The target was a PucR C-terminal helix-turn-helix domain-containing protein from Actinomycetes.

Target sequence: MSGIARSLARGPELLATLERYYAHDMHRRNTAAALNIHPRTLDYRLQRVRQLTDVDPGSARGVRILSAVVARASSGAWTT

Starting nanobody, numbered sequentially along the chain: EVQLVESGGGLVQAGGSLRLSCVASGITSISNTMAWYRQPPGNERDWVATIIGTDTYYADSVKGRFTVSRDNAKNTLYLQMNSLEPEDTATYYCWDYRTPIWGQGTLVTVSS

Backbone model:
Amino acid sequence: MSGIARSLARGPELLATLERYYAHDMHRRNTAAALNIHPRTLDYRLQRVRQLTDVDPGSARGVRILSAVVARASSGAWTT
Amino acid sequence: EVQLVESGGGLVQAGGSLRLSCVASGITSISNTMAWYRQPPGNERDWVATIIGTDTYYADSVKGRFTVSRDNAKNTLYLQMNSLEPEDTATYYCWDYRTPIWGQGTLVTVSS
Repeated sequence: MSGIARSLARGPELLATLERYYAHDMHRRNTAAALNIHPRTLDYRLQRVRQLTDVDPGSARGVRILSAVVARASSGAWTT
Repeated sequence: EVQLVESGGGLVQAGGSLRLSCVASGITSISNTMAWYRQPPGNERDWVATIIGTDTYYADSVKGRFTVSRDNAKNTLYLQMNSLEPEDTATYYCWDYRTPIWGQGTLVTVSS
């Protein structure tokens, strides 16, 4: 998990993309619309995730692993 | 409406230092994940640094010279840039995970 988080930290837009992807039930067009990008750009970003992490974001294993990373990246305010 | 405003850019001699700030408005707190990018003149925007919680990550070209940090009470992200080189010349952009949104940029020019 820390290695995957480190890889995605070098492309933080991929973290935001994954968050929207899972929030929209992995629906291609709805995700792209939410990000204000073309669906083909979404395809490229998801492929970049596969390349950087060796994890398929559309697979059951991918959802389990990448959702945990995304949850940490998207957590609330840092102030305590 | 959420806005990010970068400041602190300017002209500096090689070997010098600058501290960039990015103030977020229109939100109660900045995101757990924020980043800095830069766009050299005539080139594509490049990733510089990311902060996730307390963890920091840097592009190889700036590692050891740049430090990303934040002050949650001020809704502000910082980039401390030391040992600046002419190739660091670029417009620097703040990025926030949540929407995601970009700032308008602040120009850094490093003279030899």

All structures and effects on binding were computed rather than measured.

The first design, Thr50→Ile in the binder's CDR2, gave a predicted loss of affinity. Threonine had hydrogen-bonded to the backbone of target Ala9, whereas isoleucine, lacking a hydroxyl, only rested against that residue. The binder shifted, and its Trp95 and Arg98 lost contacts, suggesting that the larger side chain fitted poorly.

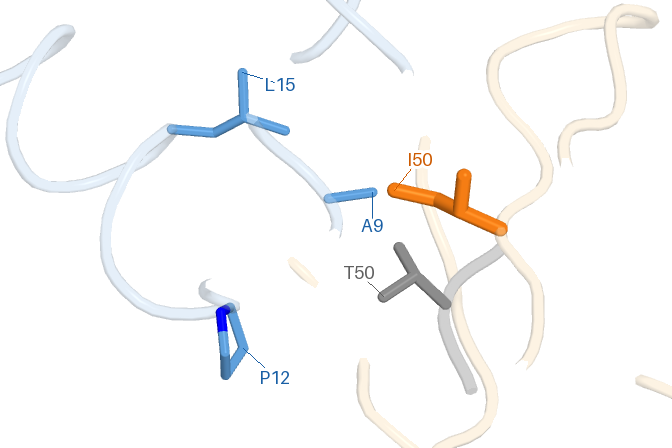
Thr50→Ile beside target Ala9, Pro12 and Leu15, with the old side chain in gray, the new one in orange and target residues in blue. Each close-up shows one of several predicted models, with close polar atoms joined by dashes; only those that persist from model to model count as bonds in the text.

Asn32→Ser, in CDR1, left predicted affinity essentially unchanged. Asparagine had bonded to the backbone of target Arg72 and lain against Ser75, while serine only grazed Ala73, Ser75 and Gly76. A new salt bridge between binder Asp60 and target Arg10 may have compensated.

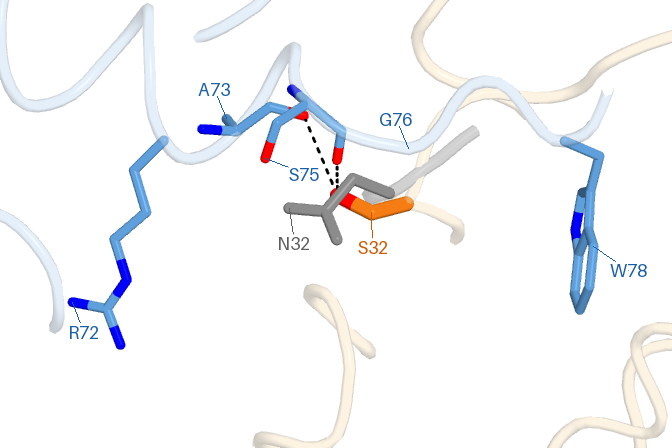
Asn32→Ser with target Arg72, Ala73, Ser75 and Gly76.

With Ile52→Gln in CDR2, predicted binding was weaker. Both side chains lightly touched target Leu15, Arg72 and Ala73, and only isoleucine reached Ala9. So small a change in contacts explained little, although a polar amide may have been ill suited to these largely nonpolar surroundings.

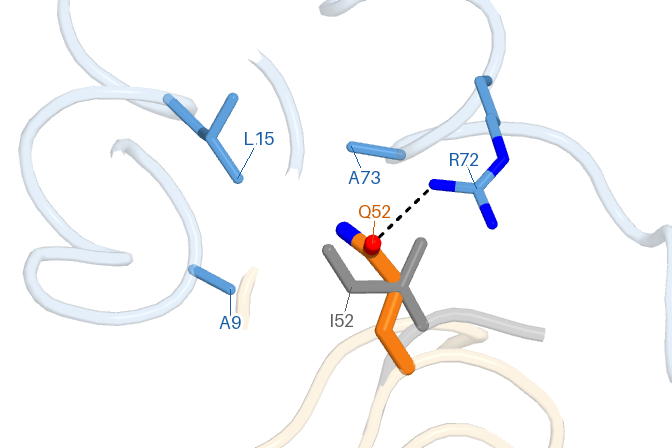
Ile52→Gln among target Ala9, Leu15, Arg72 and Ala73.

Asn32→Tyr was computed to be neutral. The hydrogen bond to the backbone of target Arg72 disappeared, and the ring instead lay against Arg72, Ala73, Ser75 and Trp78. Broader packing apparently made up for the polar contact without improving on it.

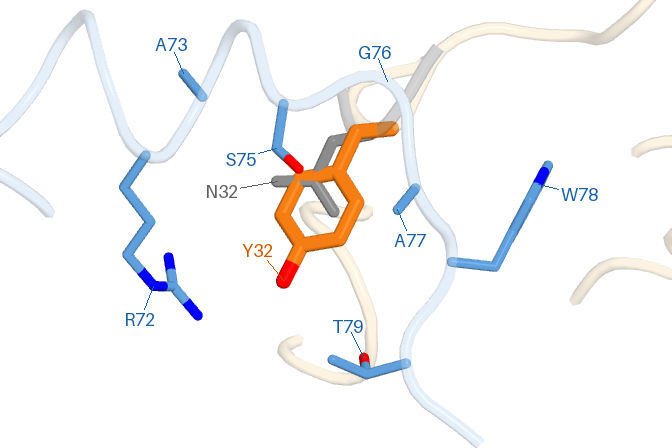
Asn32→Tyr with target Arg72, Ala73, Ser75 and Trp78.

Predicted affinity fell with Tyr97→His in CDR3. Tyrosine had covered target Leu15, Ala16, Glu19, Ala73 and Ser74, but histidine no longer packed against Glu19 or Ala73. Binder Ile52 gained contact with target Ala73, while binder Asp55 lost its salt bridge to target Arg72. The more polar ring was probably a poorer match for the leucine and alanines of this patch.

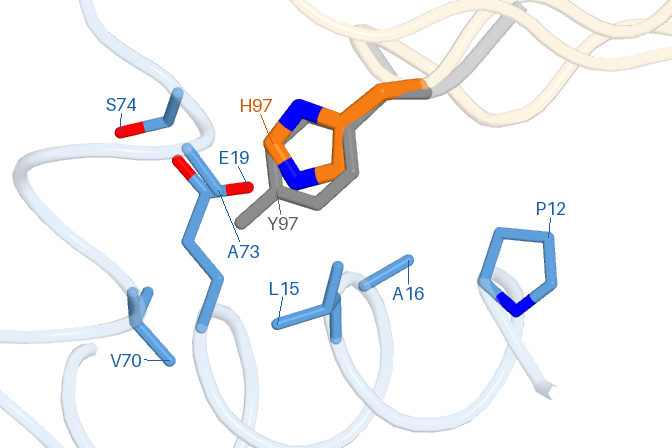
Tyr97→His with target Leu15, Ala16, Glu19, Ala73 and Ser74.

Ile52→Asp was expected to reduce affinity sharply. The binder could not be placed reliably, so no new contacts could be assigned. As with glutamine, the likely difficulty was polarity near target Ala9, Leu15 and Ala73, now compounded by the cost of stripping water from a charged group.

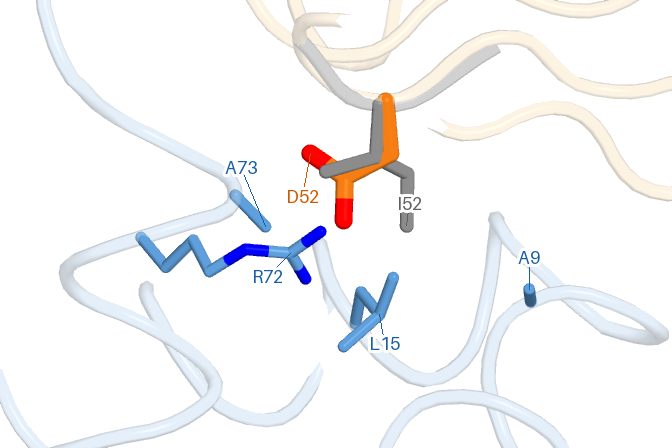
Ile52→Asp laid onto the earlier design's pose, with target Ala9, Leu15, Arg72 and Ala73.

Tyr57→Val, in CDR2, produced a predicted gain, and this design replaced the starting sequence as the parent. Valine packed against target Arg6 and Ala9 just as tyrosine had, while the backbone of binder Arg98 lost its hydrogen bond to target Arg20. These contacts did not account for the gain, though a compact nonpolar side chain may have sat more easily against the target helix.

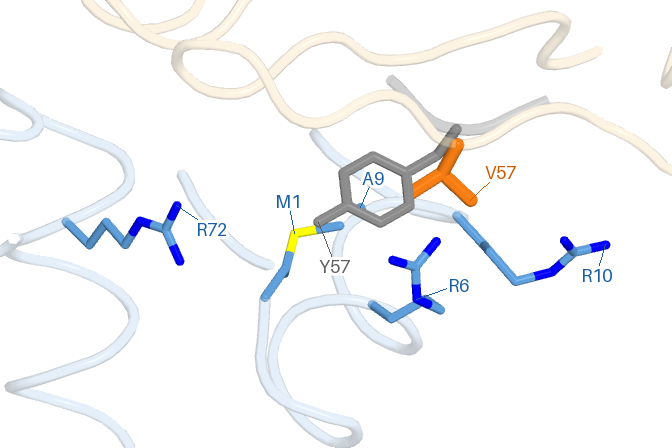
Tyr57→Val near target Arg6, Ala9 and Arg10.

On the new parent, Val57→Asp was computed to be highly unfavorable. No dependable model of the complex emerged. Although target Arg6 and Arg10 offered positive charge nearby, the position seemed to need nonpolar contact with Ala9 and the hydrocarbon portion of Arg6, which a carboxylate would supply poorly.

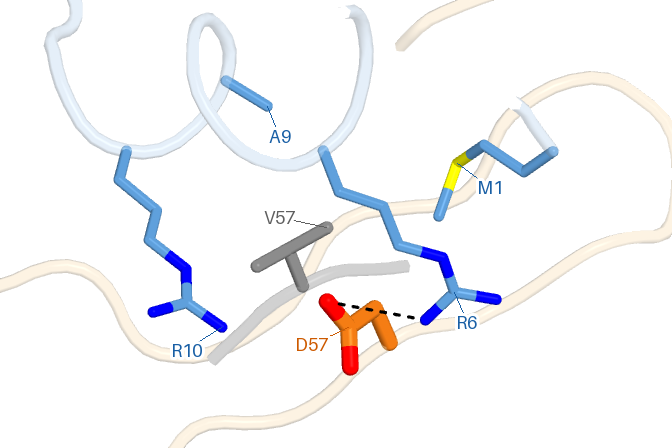
Val57→Asp near target Met1, Arg6, Ala9 and Arg10.

Predicted affinity rose with Tyr97→Leu, which was carried forward alongside Val57. Leucine kept the packing against target Leu15, Ala16, Ala73 and Ser74, giving up the Glu19 contact and the hydrogen bonds that tyrosine had made in the parent to Ser74 and the Leu15 backbone. Binder Asn32 and Thr33 gained main-chain hydrogen bonds with target Ser75 and Ala73, respectively, and binder Arg98 met target Ser74. A smaller side chain that was, unlike histidine, hydrophobic may have let the neighboring loops settle closer.

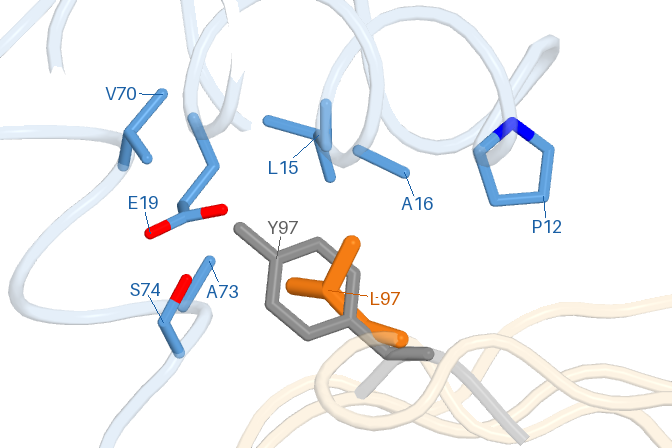
Tyr97→Leu with target Leu15, Ala16, Glu19, Ala73 and Ser74.

Asn32→Tyr, tested in this new background, again made no appreciable difference to predicted binding. Hydrogen bonds to the backbone of target Arg72 and Ser75 gave way to packing against Ala73, Ser75 and Gly76, and the contacts just gained by binder Thr33 and Arg98 were lost. The exchange appeared roughly even, and asparagine was retained.

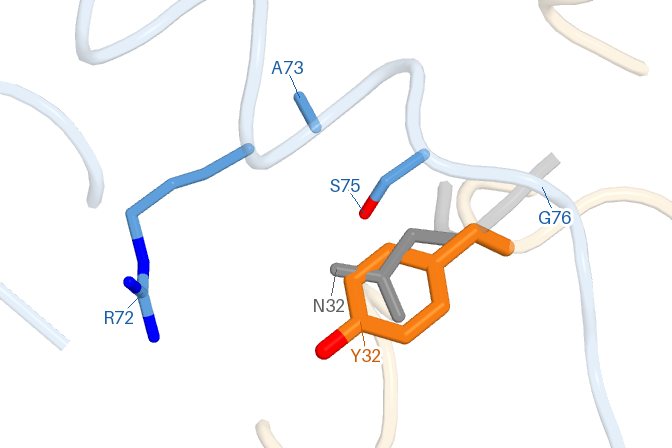
Asn32→Tyr beside target Arg72, Ala73, Ser75 and Gly76.

The CDR1 substitution Ser29→His brought neither a predicted gain nor a loss. Serine had only brushed target Gly76 and Ala77, whereas histidine leaned on Trp78. Any benefit may have been offset as binder Arg98 lost contact with target Ser74 and binder Thr99 lost a backbone hydrogen bond to target Arg20.

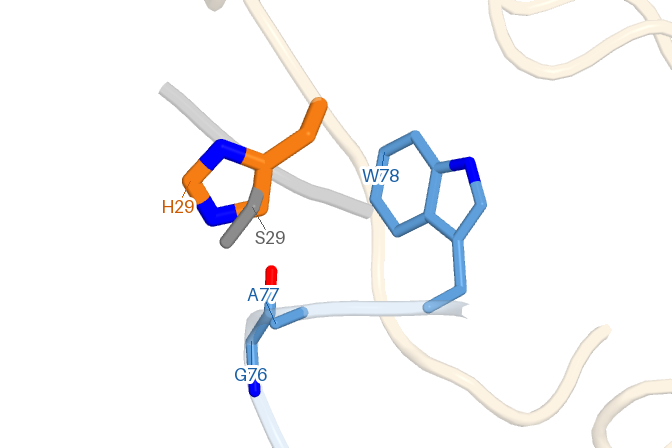
Ser29→His beside target Gly76, Ala77 and Trp78.

Pro100→Leu, in CDR3, was expected to enhance affinity and joined Val57 and Leu97 in the parent. Proline had rested on target Ala16, while leucine reached Arg20 and Leu35 instead. Binder Ile52 also gained packing against target Ala73, although the backbone bond from binder Thr99 to target Arg20 was lost. The benefit plausibly came from covering Leu35 and the aliphatic stem of Arg20 with a longer hydrophobic side chain.

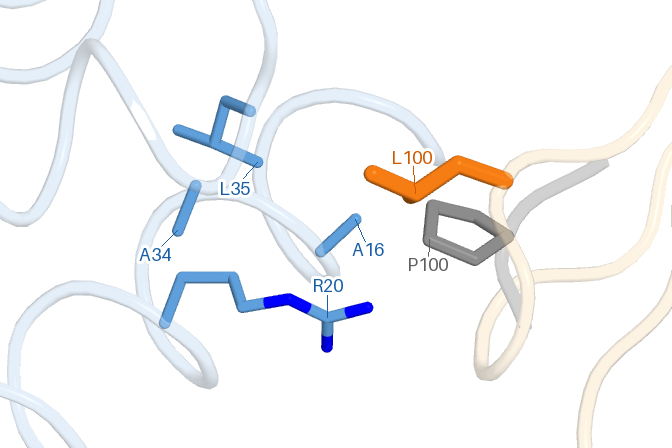
Pro100→Leu with target Ala16, Arg20, Ala34 and Leu35.

A large predicted loss followed Ala35→Phe in the binder's CDR1. The alanine methyl group had sat directly against target Pro12, which binder Tyr37, Trp47 and Trp95 also surrounded. The variant had no reliable binding orientation, most likely because this enclosure left no room for a phenyl ring.

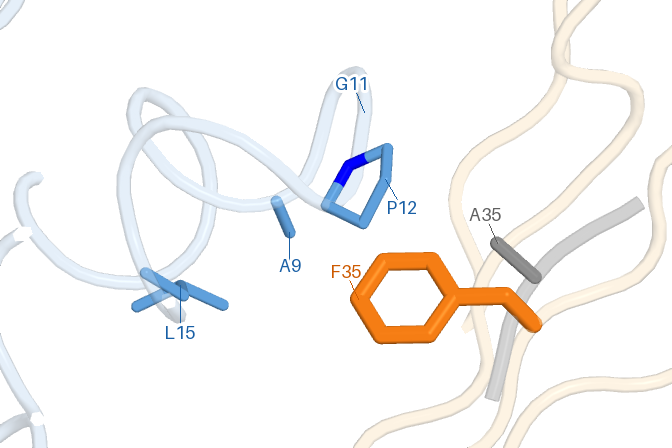
Ala35→Phe with target Ala9, Gly11, Pro12 and Leu15.

Thr50→Asn made predicted binding much weaker. Asparagine preserved the hydrogen bond to the backbone of target Ala9 but not the packing that threonine provided there in the parent. Binder Tyr37 lost its bond to target Glu13, and binder Ile52 and Asp55 lost contact with target Met1. Together with the isoleucine result, this suggested that the site needed threonine's small size and its pairing of a hydroxyl with a methyl group.

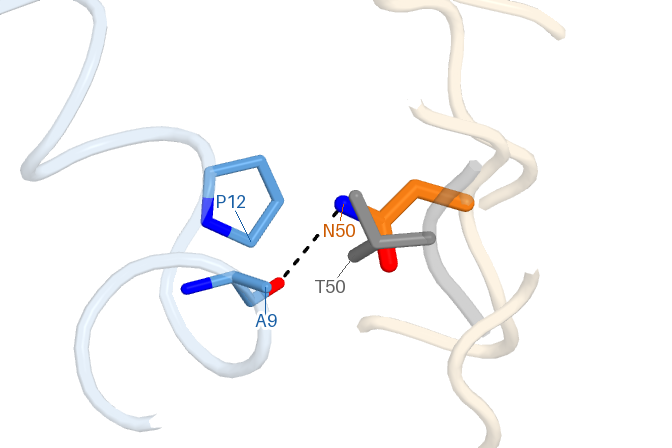
Thr50→Asn beside target Ala9 and Pro12.

Predicted affinity held steady with Ile30→Tyr in CDR1. Either side chain lay against target Trp78, although binder Trp95 lost its contact with target Glu13 in the variant. The tryptophan, located in a target loop, seemed to accept aliphatic and aromatic partners about equally.

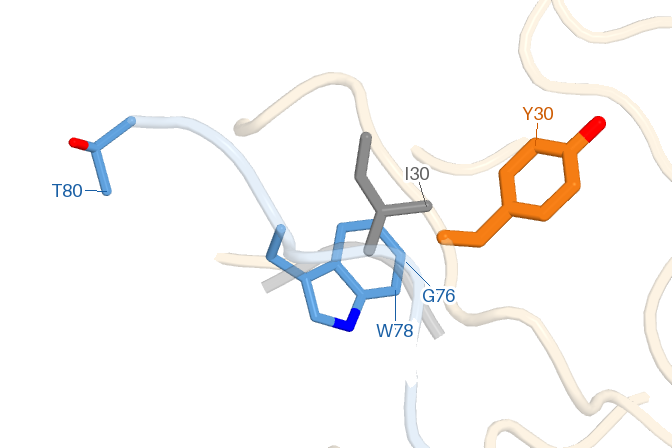
Ile30→Tyr near target Gly76, Trp78 and Thr80.

With Val57→Pro, predicted affinity fell steeply. Proline still touched target Ala9, but packing was lost between binder Ile52 and target Ala73 and between binder Trp95 and target Glu13. Binder Lys63 also came close to the similarly charged target Arg10. Proline restricts the backbone and lacks an amide hydrogen, so it may have distorted this part of CDR2.

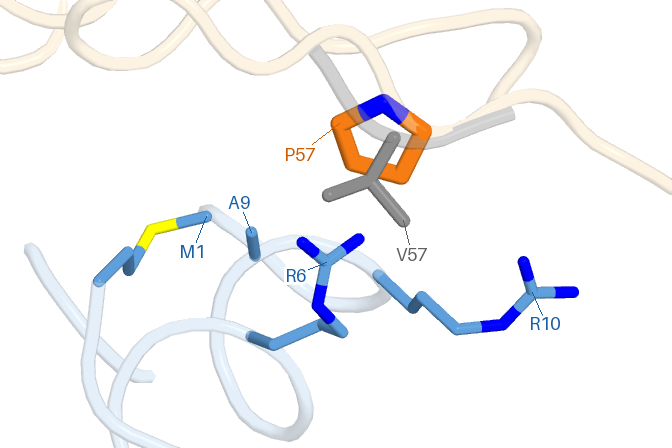
Val57→Pro near target Met1, Arg6, Ala9 and Arg10.

Thr33→Asn, in CDR1, was computed to be unfavorable. The hydrogen bond to the backbone of target Ala73 survived, but the adjacent binder Asn32 lost its bonds to target Arg72 and Ser75, and binder Leu97 exchanged contact with target Ala16 for Pro12. The longer side chain may have kept its own bond at the expense of its neighbors' positions.

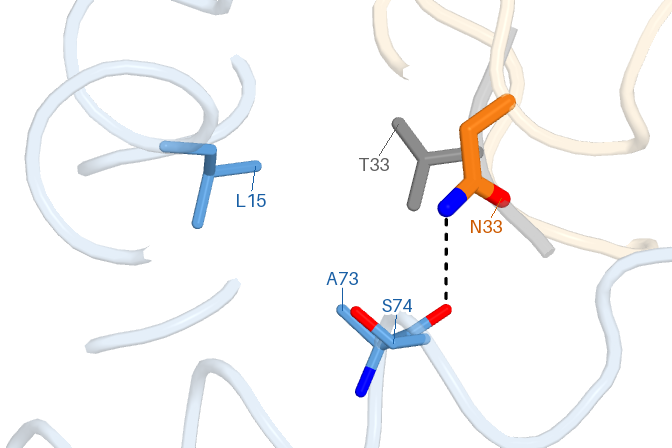
Thr33→Asn with target Leu15, Ala73 and Ser74.

Ser31→Tyr, also in CDR1, had little effect on predicted binding. Serine had made only glancing contact with target Ser75 and Trp78, and tyrosine merely skimmed Trp78. The position was probably too peripheral for the added ring to matter.

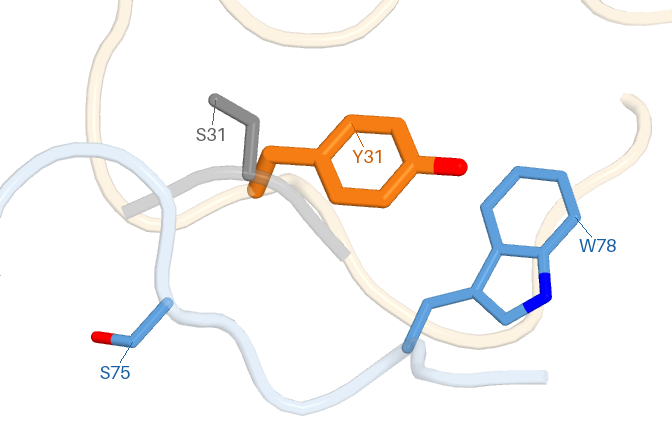
Ser31→Tyr beside target Ser75 and Trp78.

Thr33→Phe was expected to reduce affinity greatly. Phenylalanine pressed against target Ala73 and Ser74, but the hydrogen bond to the Ala73 backbone was gone and the binder moved. Its Asn32 again lost the bonds to target Arg72 and Ser75, its Ile52 left target Met1, and its Leu97 met target Pro12. Both replacements of Thr33 thus pointed to a tight space suited to a short hydrogen-bonding residue.

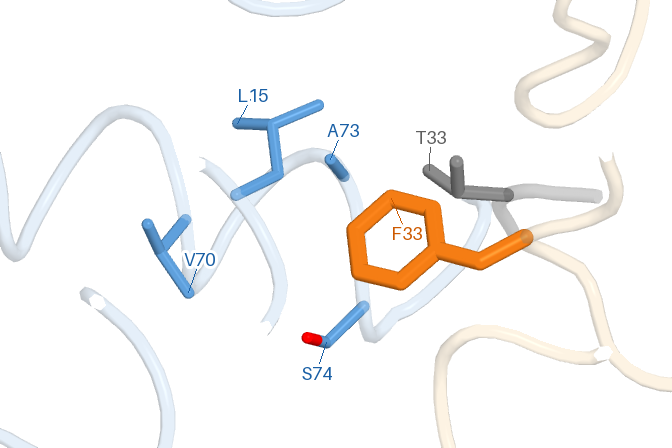
Thr33→Phe with target Leu15, Val70, Ala73 and Ser74.

The best design overall was Tyr57→Val/Tyr97→Leu/Pro100→Leu. Its predicted binding was far stronger than that of the starting nanobody, and its interface was modelled with confidence.

Final sequence: EVQLVESGGGLVQAGGSLRLSCVASGITSISNTMAWYRQPPGNERDWVATIIGTDTVYADSVKGRFTVSRDNAKNTLYLQMNSLEPEDTATYYCWDLRTLIWGQGTLVTVSS

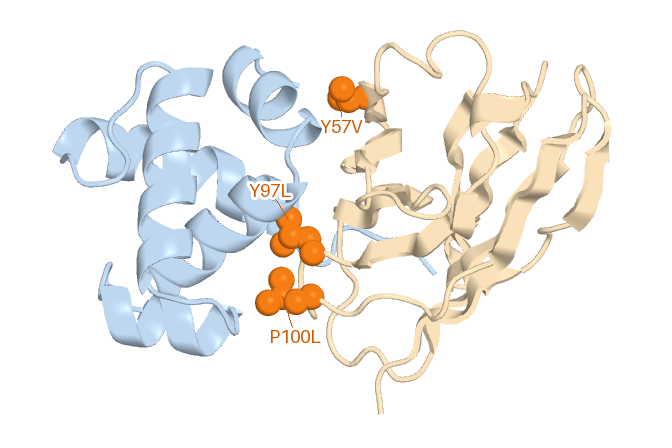
The whole final complex, with the target in pale blue, the binder in pale orange and the side chains of Tyr57→Val/Tyr97→Leu/Pro100→Leu as orange spheres.

Taken together, the predictions favored a binder that met the target's helices with aliphatic side chains: Val57 against target Ala9, Ile52 against target Ala73, Leu97 against target Leu15 and Ala16, and Leu100 against target Arg20 and Leu35. Target Pro12 was enclosed by the small binder Ala35 and the aromatic Tyr37, Trp47 and Trp95, although those aromatics were never varied. Threonine was preferred at binder positions 33 and 50, where it bonded to the backbone of target Ala73 and Ala9, respectively, and where preserving the hydrogen bond alone was not enough. Binder positions 29 to 32, facing the target's C-terminal loop, tolerated the substitutions tried but gained nothing from them. The predictions argued against larger residues at binder positions 33, 35 and 50, polar or acidic residues at 52, aspartate or proline at 57, and histidine at 97.